Fitting a nanobody to a helix-turn-helix protein

How does a binder hold a surface where greasy side chains sit right beside charged ones? It has to cover the nonpolar patches while finding partners for any polar groups it takes away from water. That is the problem posed by our target, a helix-turn-helix domain containing protein, at a site made of strands, loops and helices. All the structures and binding effects here are computed, and none has been checked by experiment.

The target sequence: MKTQTSQNERILRHLRTAGSITWVEASDSYGVRSLTRRIRDLRDLGHQIIAETKAHKVTGQRYVRYHLVESPAQRAAA

The starting nanobody: EVQLVESGGGLVQPGGSLRLSCAASGRTSDIPISGWFRQAPGQEREFVALILWSDGETDYSDSAKGRFTISRDNAKNTVYLQMNSLKPEDTGVYFCAAKAYGTTYWSYWGQGTQVTVSS

Folding the sequences together gives this model.
Amino acid sequence: MKTQTSQNERILRHLRTAGSITWVEASDSYGVRSLTRRIRDLRDLGHQIIAETKAHKVTGQRYVRYHLVESPAQRAAA
Amino acid sequence: EVQLVESGGGLVQPGGSLRLSCAASGRTSDIPISGWFRQAPGQEREFVALILWSDGETDYSDSAKGRFTISRDNAKNTVYLQMNSLKPEDTGVYFCAAKAYGTTYWSYWGQGTQVTVSS
Repeated sequence: MKTQTSQNERILRHLRTAGSITWVEASDSYGVRSLTRRIRDLRDLGHQIIAETKAHKVTGQRYVRYHLVESPAQRAAA
Repeated sequence: EVQLVESGGGLVQPGGSLRLSCAASGRTSDIPISGWFRQAPGQEREFVALILWSDGETDYSDSAKGRFTISRDNAKNTVYLQMNSLKPEDTGVYFCAAKAYGTTYWSYWGQGTQVTVSS
């Protein structure tokens, strides 16, 4: 079982690459069971993450897509 | 490709109000998030506020909370920044920006509109 820190790092890497993540993507790609807790951890570290509530286009079920937003100053590390 | 055009800047006394507008055109379906930044001379661009087009969810910088309100009009593809209780520290060039799907950075920027708060 991966540690909480390792899961946070994997989720952050995904966000930096893809711009956003959902519960299904986190579960399928990384085995993460508590995306909401990982997002809270990343916000506590200073990352700006905003939650978008969406409806699944096939099923109509509501879900959340979390977007990572980087400021021009925060991109200086890249 | 998205184009952003700001308007509404100007000179205002401390305690005053201004409303900035940002009209978006082009492939606006490709931008889930729009926002405002500002830049004082000699400083880096500073985040002010953002809004999601789909559900209207917002986020604000600490300096903007309680004084500024971001909103959007989906029919007009326009984002607004209502700025109240303005202070000299709010002086700067205000930029409209938009983030495209698949990225974390702000892909599109307007030309900027000057806001000057001076007694």

We number straight along each chain, without an antibody scheme. Edits are always in the nanobody, and the residues they touch belong to the target. Each mutant is compared with the reference, the best design so far.

We begin with L50S and W106K. Leu50, in CDR2, rests on target Ile50, while Trp106, in CDR3, covers Val69 and hydrogen-bonds to the Glu70 backbone. The mutant ranks worse, with no reliable pose. Trading two hydrophobic side chains for polar ones probably leaves the target's greasy patch poorly covered.

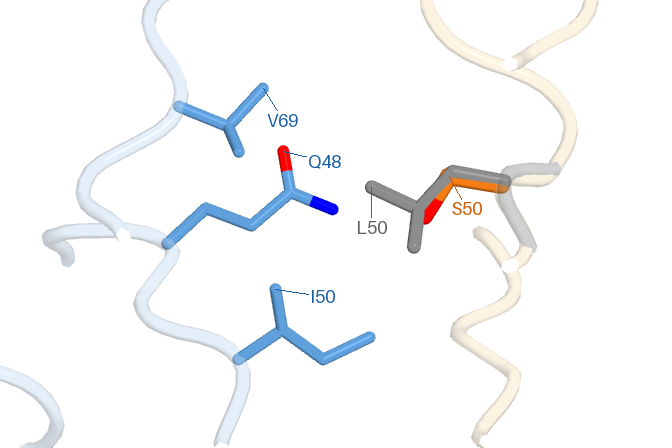
L50S, overlaid on the reference pose, near target Gln48, Ile50 and Val69, with the old side chain gray, the new orange and the target blue. Each close-up shows one of several predicted models, with close polar atoms joined by dashes; the description keeps to bonds found in a majority of the models.

Now take L50P, E57D, T104L and Y105F. Leu50 meets target Ile50, Glu57 grazes Ile50 and Ala51, and Tyr105 leans on Arg75. Thr104 contacts Arg16, Leu68 and Glu70, hydrogen-bonding to Glu70 both backbone to backbone and through a side chain. This also ranks worse, and its placement is uncertain. Proline may distort the nanobody's strand, and leucine lacks threonine's hydroxyl.

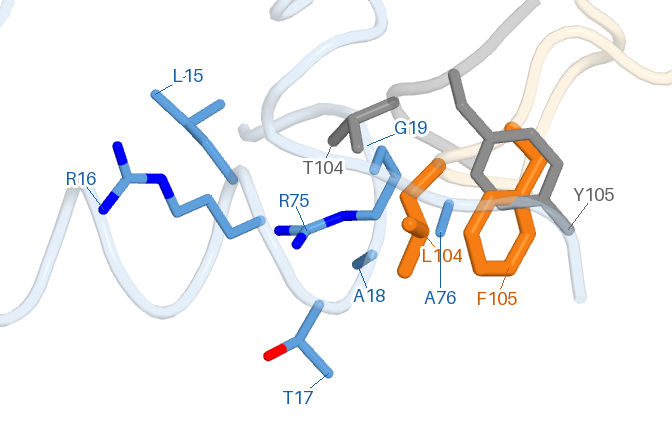
T104L and Y105F near target Arg16, Gly19 and Arg75.

Next come P32L, I33L and E57T. Pro32 and Ile33, in CDR1, both lie against target His67, and Glu57 sits at the margin. The mutant ranks better and becomes the reference, with all three edits. Leu32 keeps the His67 contact, Leu33 brushes Val69, Thr57 stays peripheral, and Trp106 gains contact with target Pro72. Replacing proline may let the loop settle more comfortably, though the credit cannot be divided.

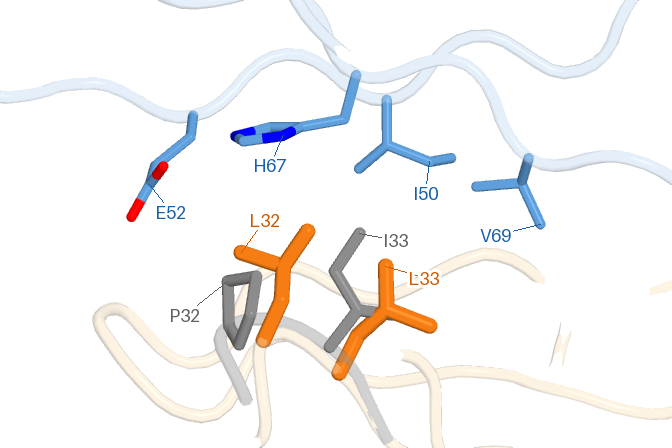
P32L and I33L beside target Ile50, His67 and Val69.

Consider S54R, D59S and W106H. Ser54 hydrogen-bonds to target Glu52, Asp59 bonds to Gln48 and touches Ile50, and Trp106 spans Val69 and Pro72 while bonding to the Glu70 backbone. The result ranks far worse, with no dependable arrangement of the chains. Histidine offers less surface than tryptophan, and two existing CDR2 hydrogen bonds are probably disturbed as well.

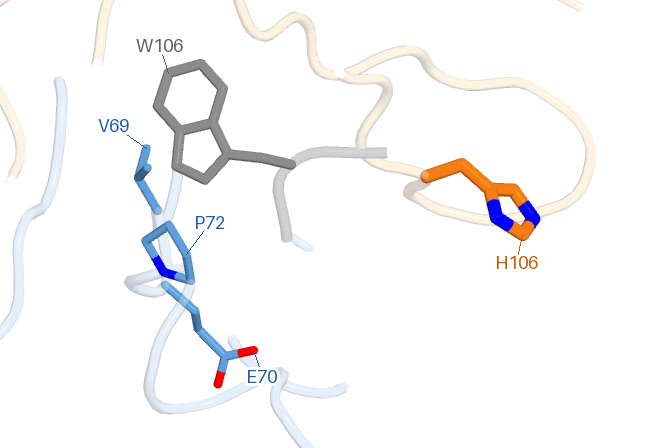
W106H, overlaid on the reference pose, with target Val69, Glu70 and Pro72.

With L52F and Y105F, we alter Leu52, which lies across target Ile50 and Glu52, and Tyr105, the partner of Arg75. The pair ranks far worse. The model cannot place it confidently. A ring may be too bulky at position 52, or the tyrosine hydroxyl may matter.

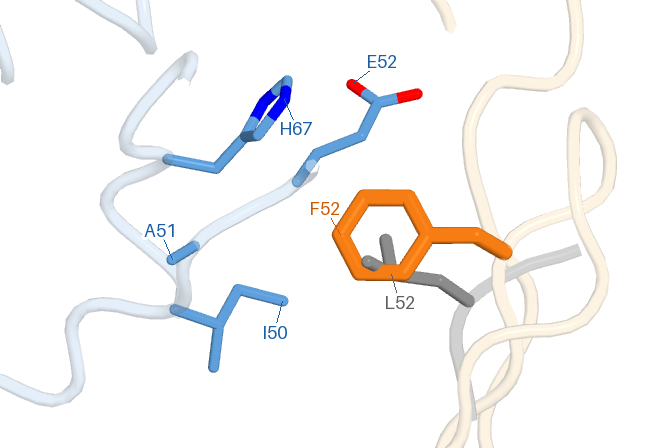
L52F among target Ile50, Ala51, Glu52 and His67.

L32F and S54R change the residues that meet target His67 and Glu52, respectively. Again the mutant ranks far worse and has no trustworthy pose. Arginine beside glutamate sounds attractive, but both mutants carrying Arg54 lose, perhaps because this spot only has room for something small.

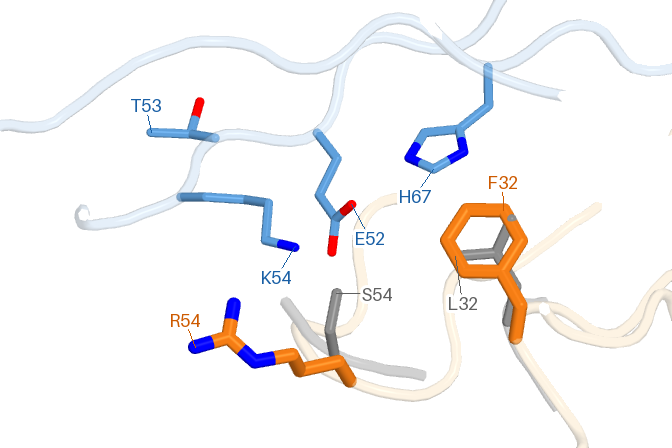
L32F and S54R near target Glu52, Thr53 and His67.

What about L32H with T104R? Leu32 sits on target His67, and Thr104 is the close partner of Glu70. This combination ranks far worse, leaving the binding geometry unresolved. Like leucine before it, arginine may be unable to reproduce the compact, hydrogen-bonded fit of threonine, although His32 could also be responsible.

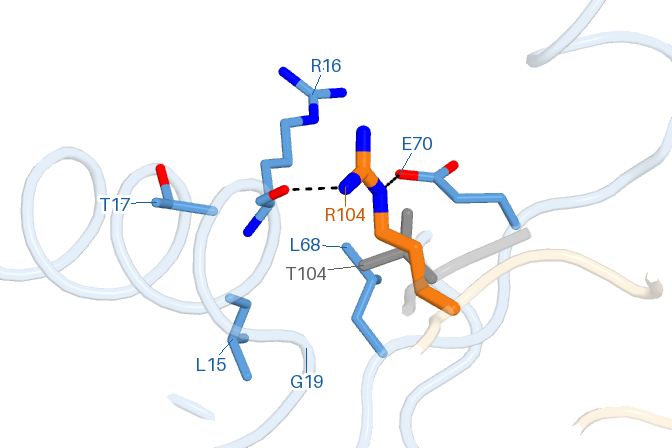
T104R with target Arg16, Leu68 and Glu70.

We turn to Y101R and T103I in CDR3. Tyr101 only skims target Glu52, and Thr103 skims Gly19 and Leu68. The mutant ranks better, and both edits enter the reference. Arg101 forms a salt bridge with Glu52, the likeliest source of the gain, despite the like charge of target Lys54 nearby. Ile103 remains marginal, and Trp106 loses its Pro72 contact.

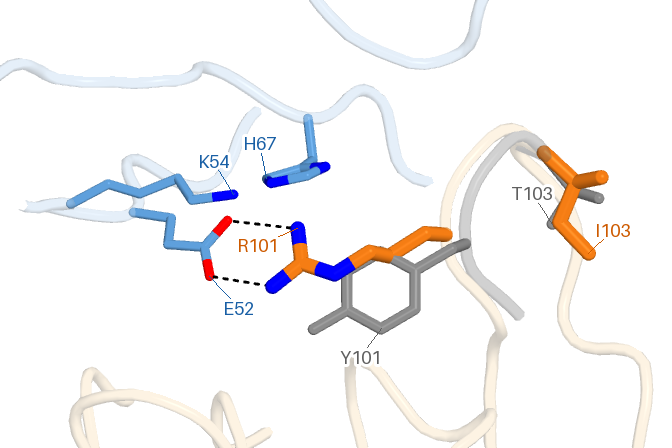
Y101R and T103I, with target Glu52, Lys54 and His67.

Now combine L32I, L50S, K99L and I103T. The old residues touch target His67, Ile50, Val69 and, lightly, Gly19 and Leu68, in that order. The mutant ranks far worse, and no convincing pose emerges. Serine at position 50 is again a suspect, but with so many edits we learn little about any one.

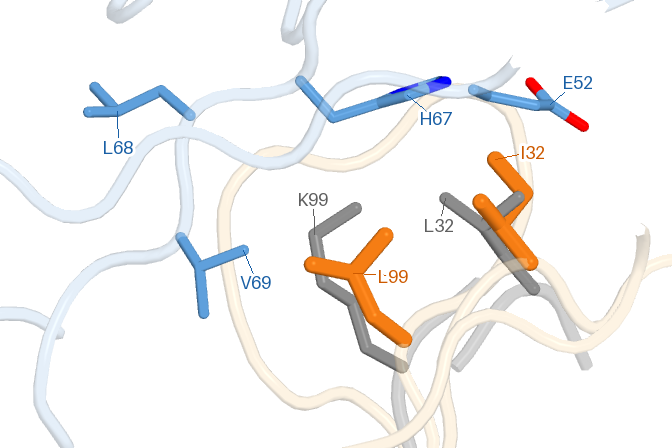
L32I and K99L near target His67, Leu68 and Val69.

Then we have L50H, Y105S and S107N. Leu50 covers target Ile50, Tyr105 in this reference just reaches Glu70, and Ser107 has no stable partner. The ranking is far worse. His50 only grazes Gln48 and Ile50, and Asp59 loses its hold on both, while Ser105 and Asn107 contribute little. Leu33 gains contact with Ile50 and Trp106 with Pro72, apparently too little to offset the loosening of CDR2.

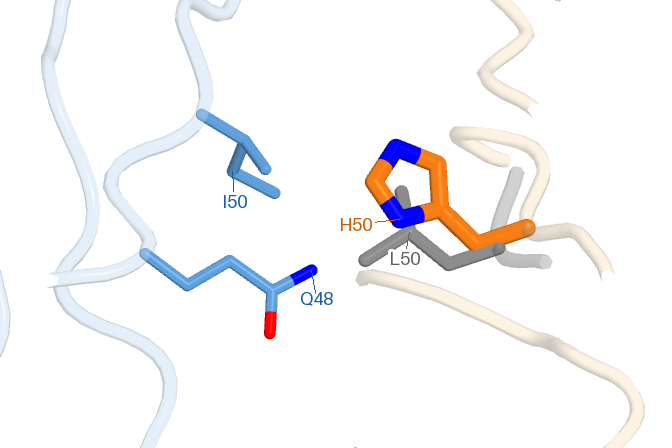
L50H beside target Gln48 and Ile50.

L33I, W53R and R101Y come next. Leu33 brushes target Ile50 and Val69, Trp53 has no lasting contact, and Arg101 pairs with Glu52. This one ranks worse. Ile33 only brushes Val69, Arg53 finds no partner, and Tyr101 merely skims Glu52. Losing the salt bridge is the simplest explanation.

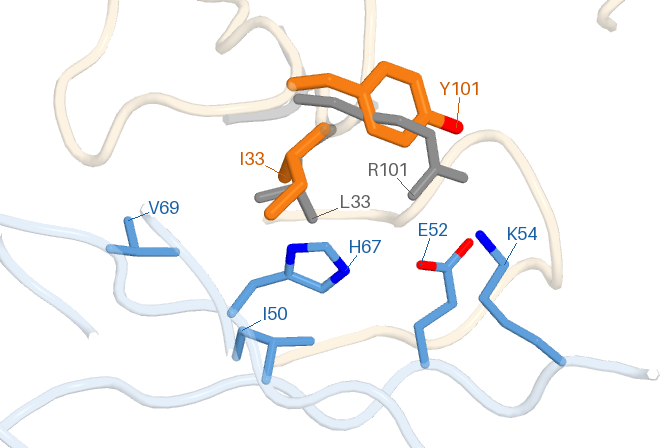
R101Y and L33I with target Ile50, Glu52, Lys54 and Val69.

D30S and S107D edit two residues that make no consistent contact with the target. The mutant ranks worse. Neither replacement engages the target either, so the contacts do not explain this result.

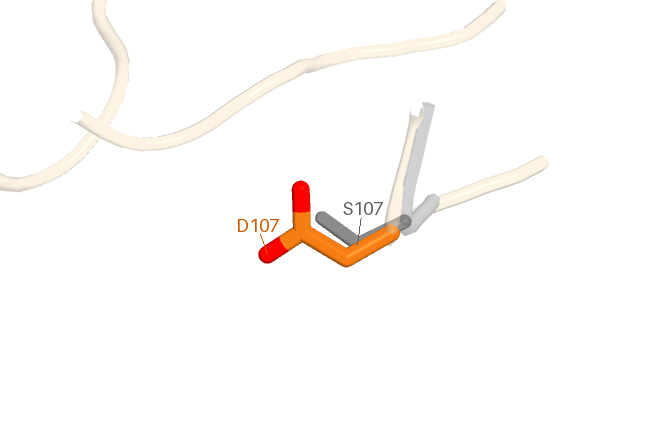
S107D, with no target residue near enough to draw.

In L32P with I103R, we replace the leucine against target His67 and the isoleucine skirting Gly19 and Leu68. It ranks far worse. Pro32 fails to hold His67, Arg103 only grazes Ala18 and Gly19, and the unedited Arg101 loses its salt bridge. That suggests the bridge depends on how the surrounding loops sit.

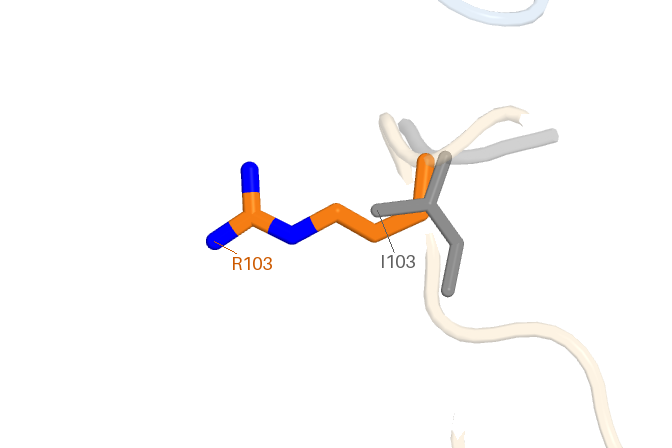
I103R, with no target residue within drawing range.

Here are S34M, W53R, K99I and A100R. Lys99 lies on target Val69, and the other three have no regular contact. The mutant ranks better, so we carry all four forward. Ile99 keeps the Val69 contact, while Met34, Arg53 and Arg100 stay unengaged. Leu50 now also reaches Val69, and Thr104 settles against Gly19. Isoleucine plausibly suits a valine neighbor better than lysine does, but the similar Leu99 appeared in a losing mutant, so the gain belongs to the set.

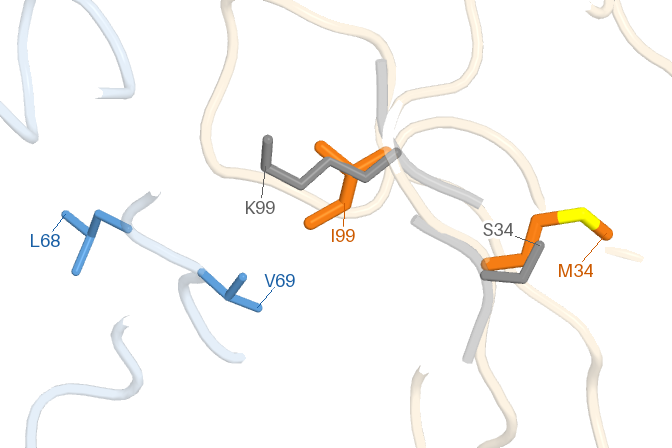
K99I and S34M near target Leu68 and Val69.

Take L32N, L50Y and D55Y. Leu32 contacts target His67, Leu50 bridges Ile50 and Val69, and Asp55 hydrogen-bonds to the Thr53 backbone. This ranks far worse, without a credible pose. Tyrosine may crowd the space that leucine fills, and the other edits probably disrupt their contacts too.

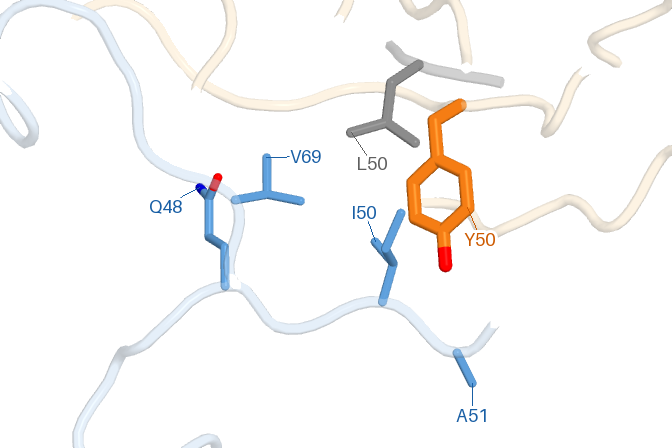
L50Y among target Gln48, Ile50, Ala51 and Val69.

Now try D59G, R101K and G102A. Asp59 engages target Gln48 and Ile50, Arg101 pairs with Glu52, and Gly102 passes close to Ala18 and Gly19. The mutant ranks far worse. Gly59 and Lys101 both lose contact, while Ala102 stays marginal. Lysine keeps the charge but may lack the reach and hydrogen-bonding geometry of arginine, and losing Asp59 probably adds to the cost.

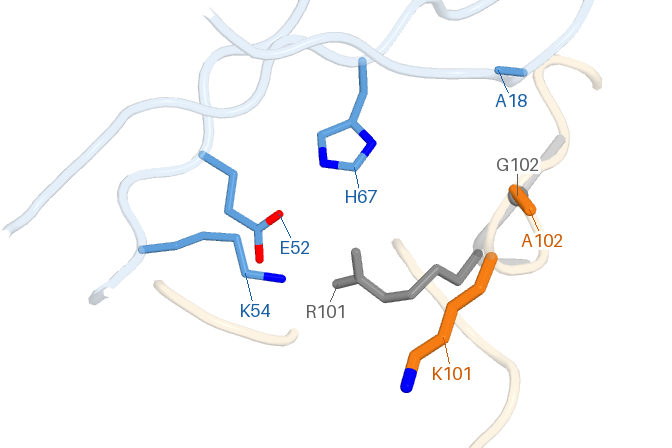
R101K and G102A with target Ala18, Glu52, Lys54 and His67.

The best design overall therefore carries P32L, I33L, S34M, W53R, E57T, K99I, A100R, Y101R and T103I. It ranks far better than the start, and its interface is predicted with confidence.

Its sequence: EVQLVESGGGLVQPGGSLRLSCAASGRTSDILLMGWFRQAPGQEREFVALILRSDGTTDYSDSAKGRFTISRDNAKNTVYLQMNSLKPEDTGVYFCAAIRRGITYWSYWGQGTQVTVSS

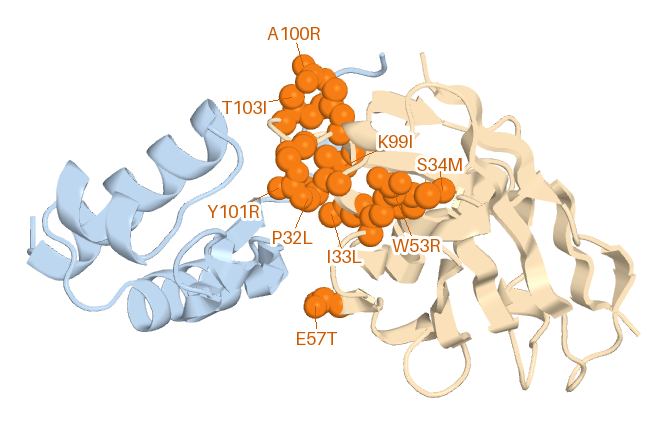
The final complex, with the target pale blue, the nanobody pale orange and the side chains changed from the start as orange spheres.

So what does this target want? The predictions favor hydrophobic cover for target Ile50 and Val69, from nanobody Leu50, Leu52, Ile99 and Trp106, with Leu32 against His67. Aromatic residues complete the surface: Phe37, Trp106 and Trp109 at target Pro72, Phe47 at Gln48, and Tyr105 at Arg75. Around these, the predictions favor well-placed polar partners: Ser54 and Arg101 for target Glu52, Asp55 for the Thr53 backbone, Asp59 for Gln48, and Thr104 for Glu70.

They disfavor polar or bulky replacements for the nanobody's leucines at 32, 50 and 52, long side chains at 54 and 104, giving up Asp59 or Trp106, and even lysine in place of Arg101. Because the edits always come in groups, those warnings are inferences, best supported at positions 32 and 50, where every mutant that gives up leucine ranks worse.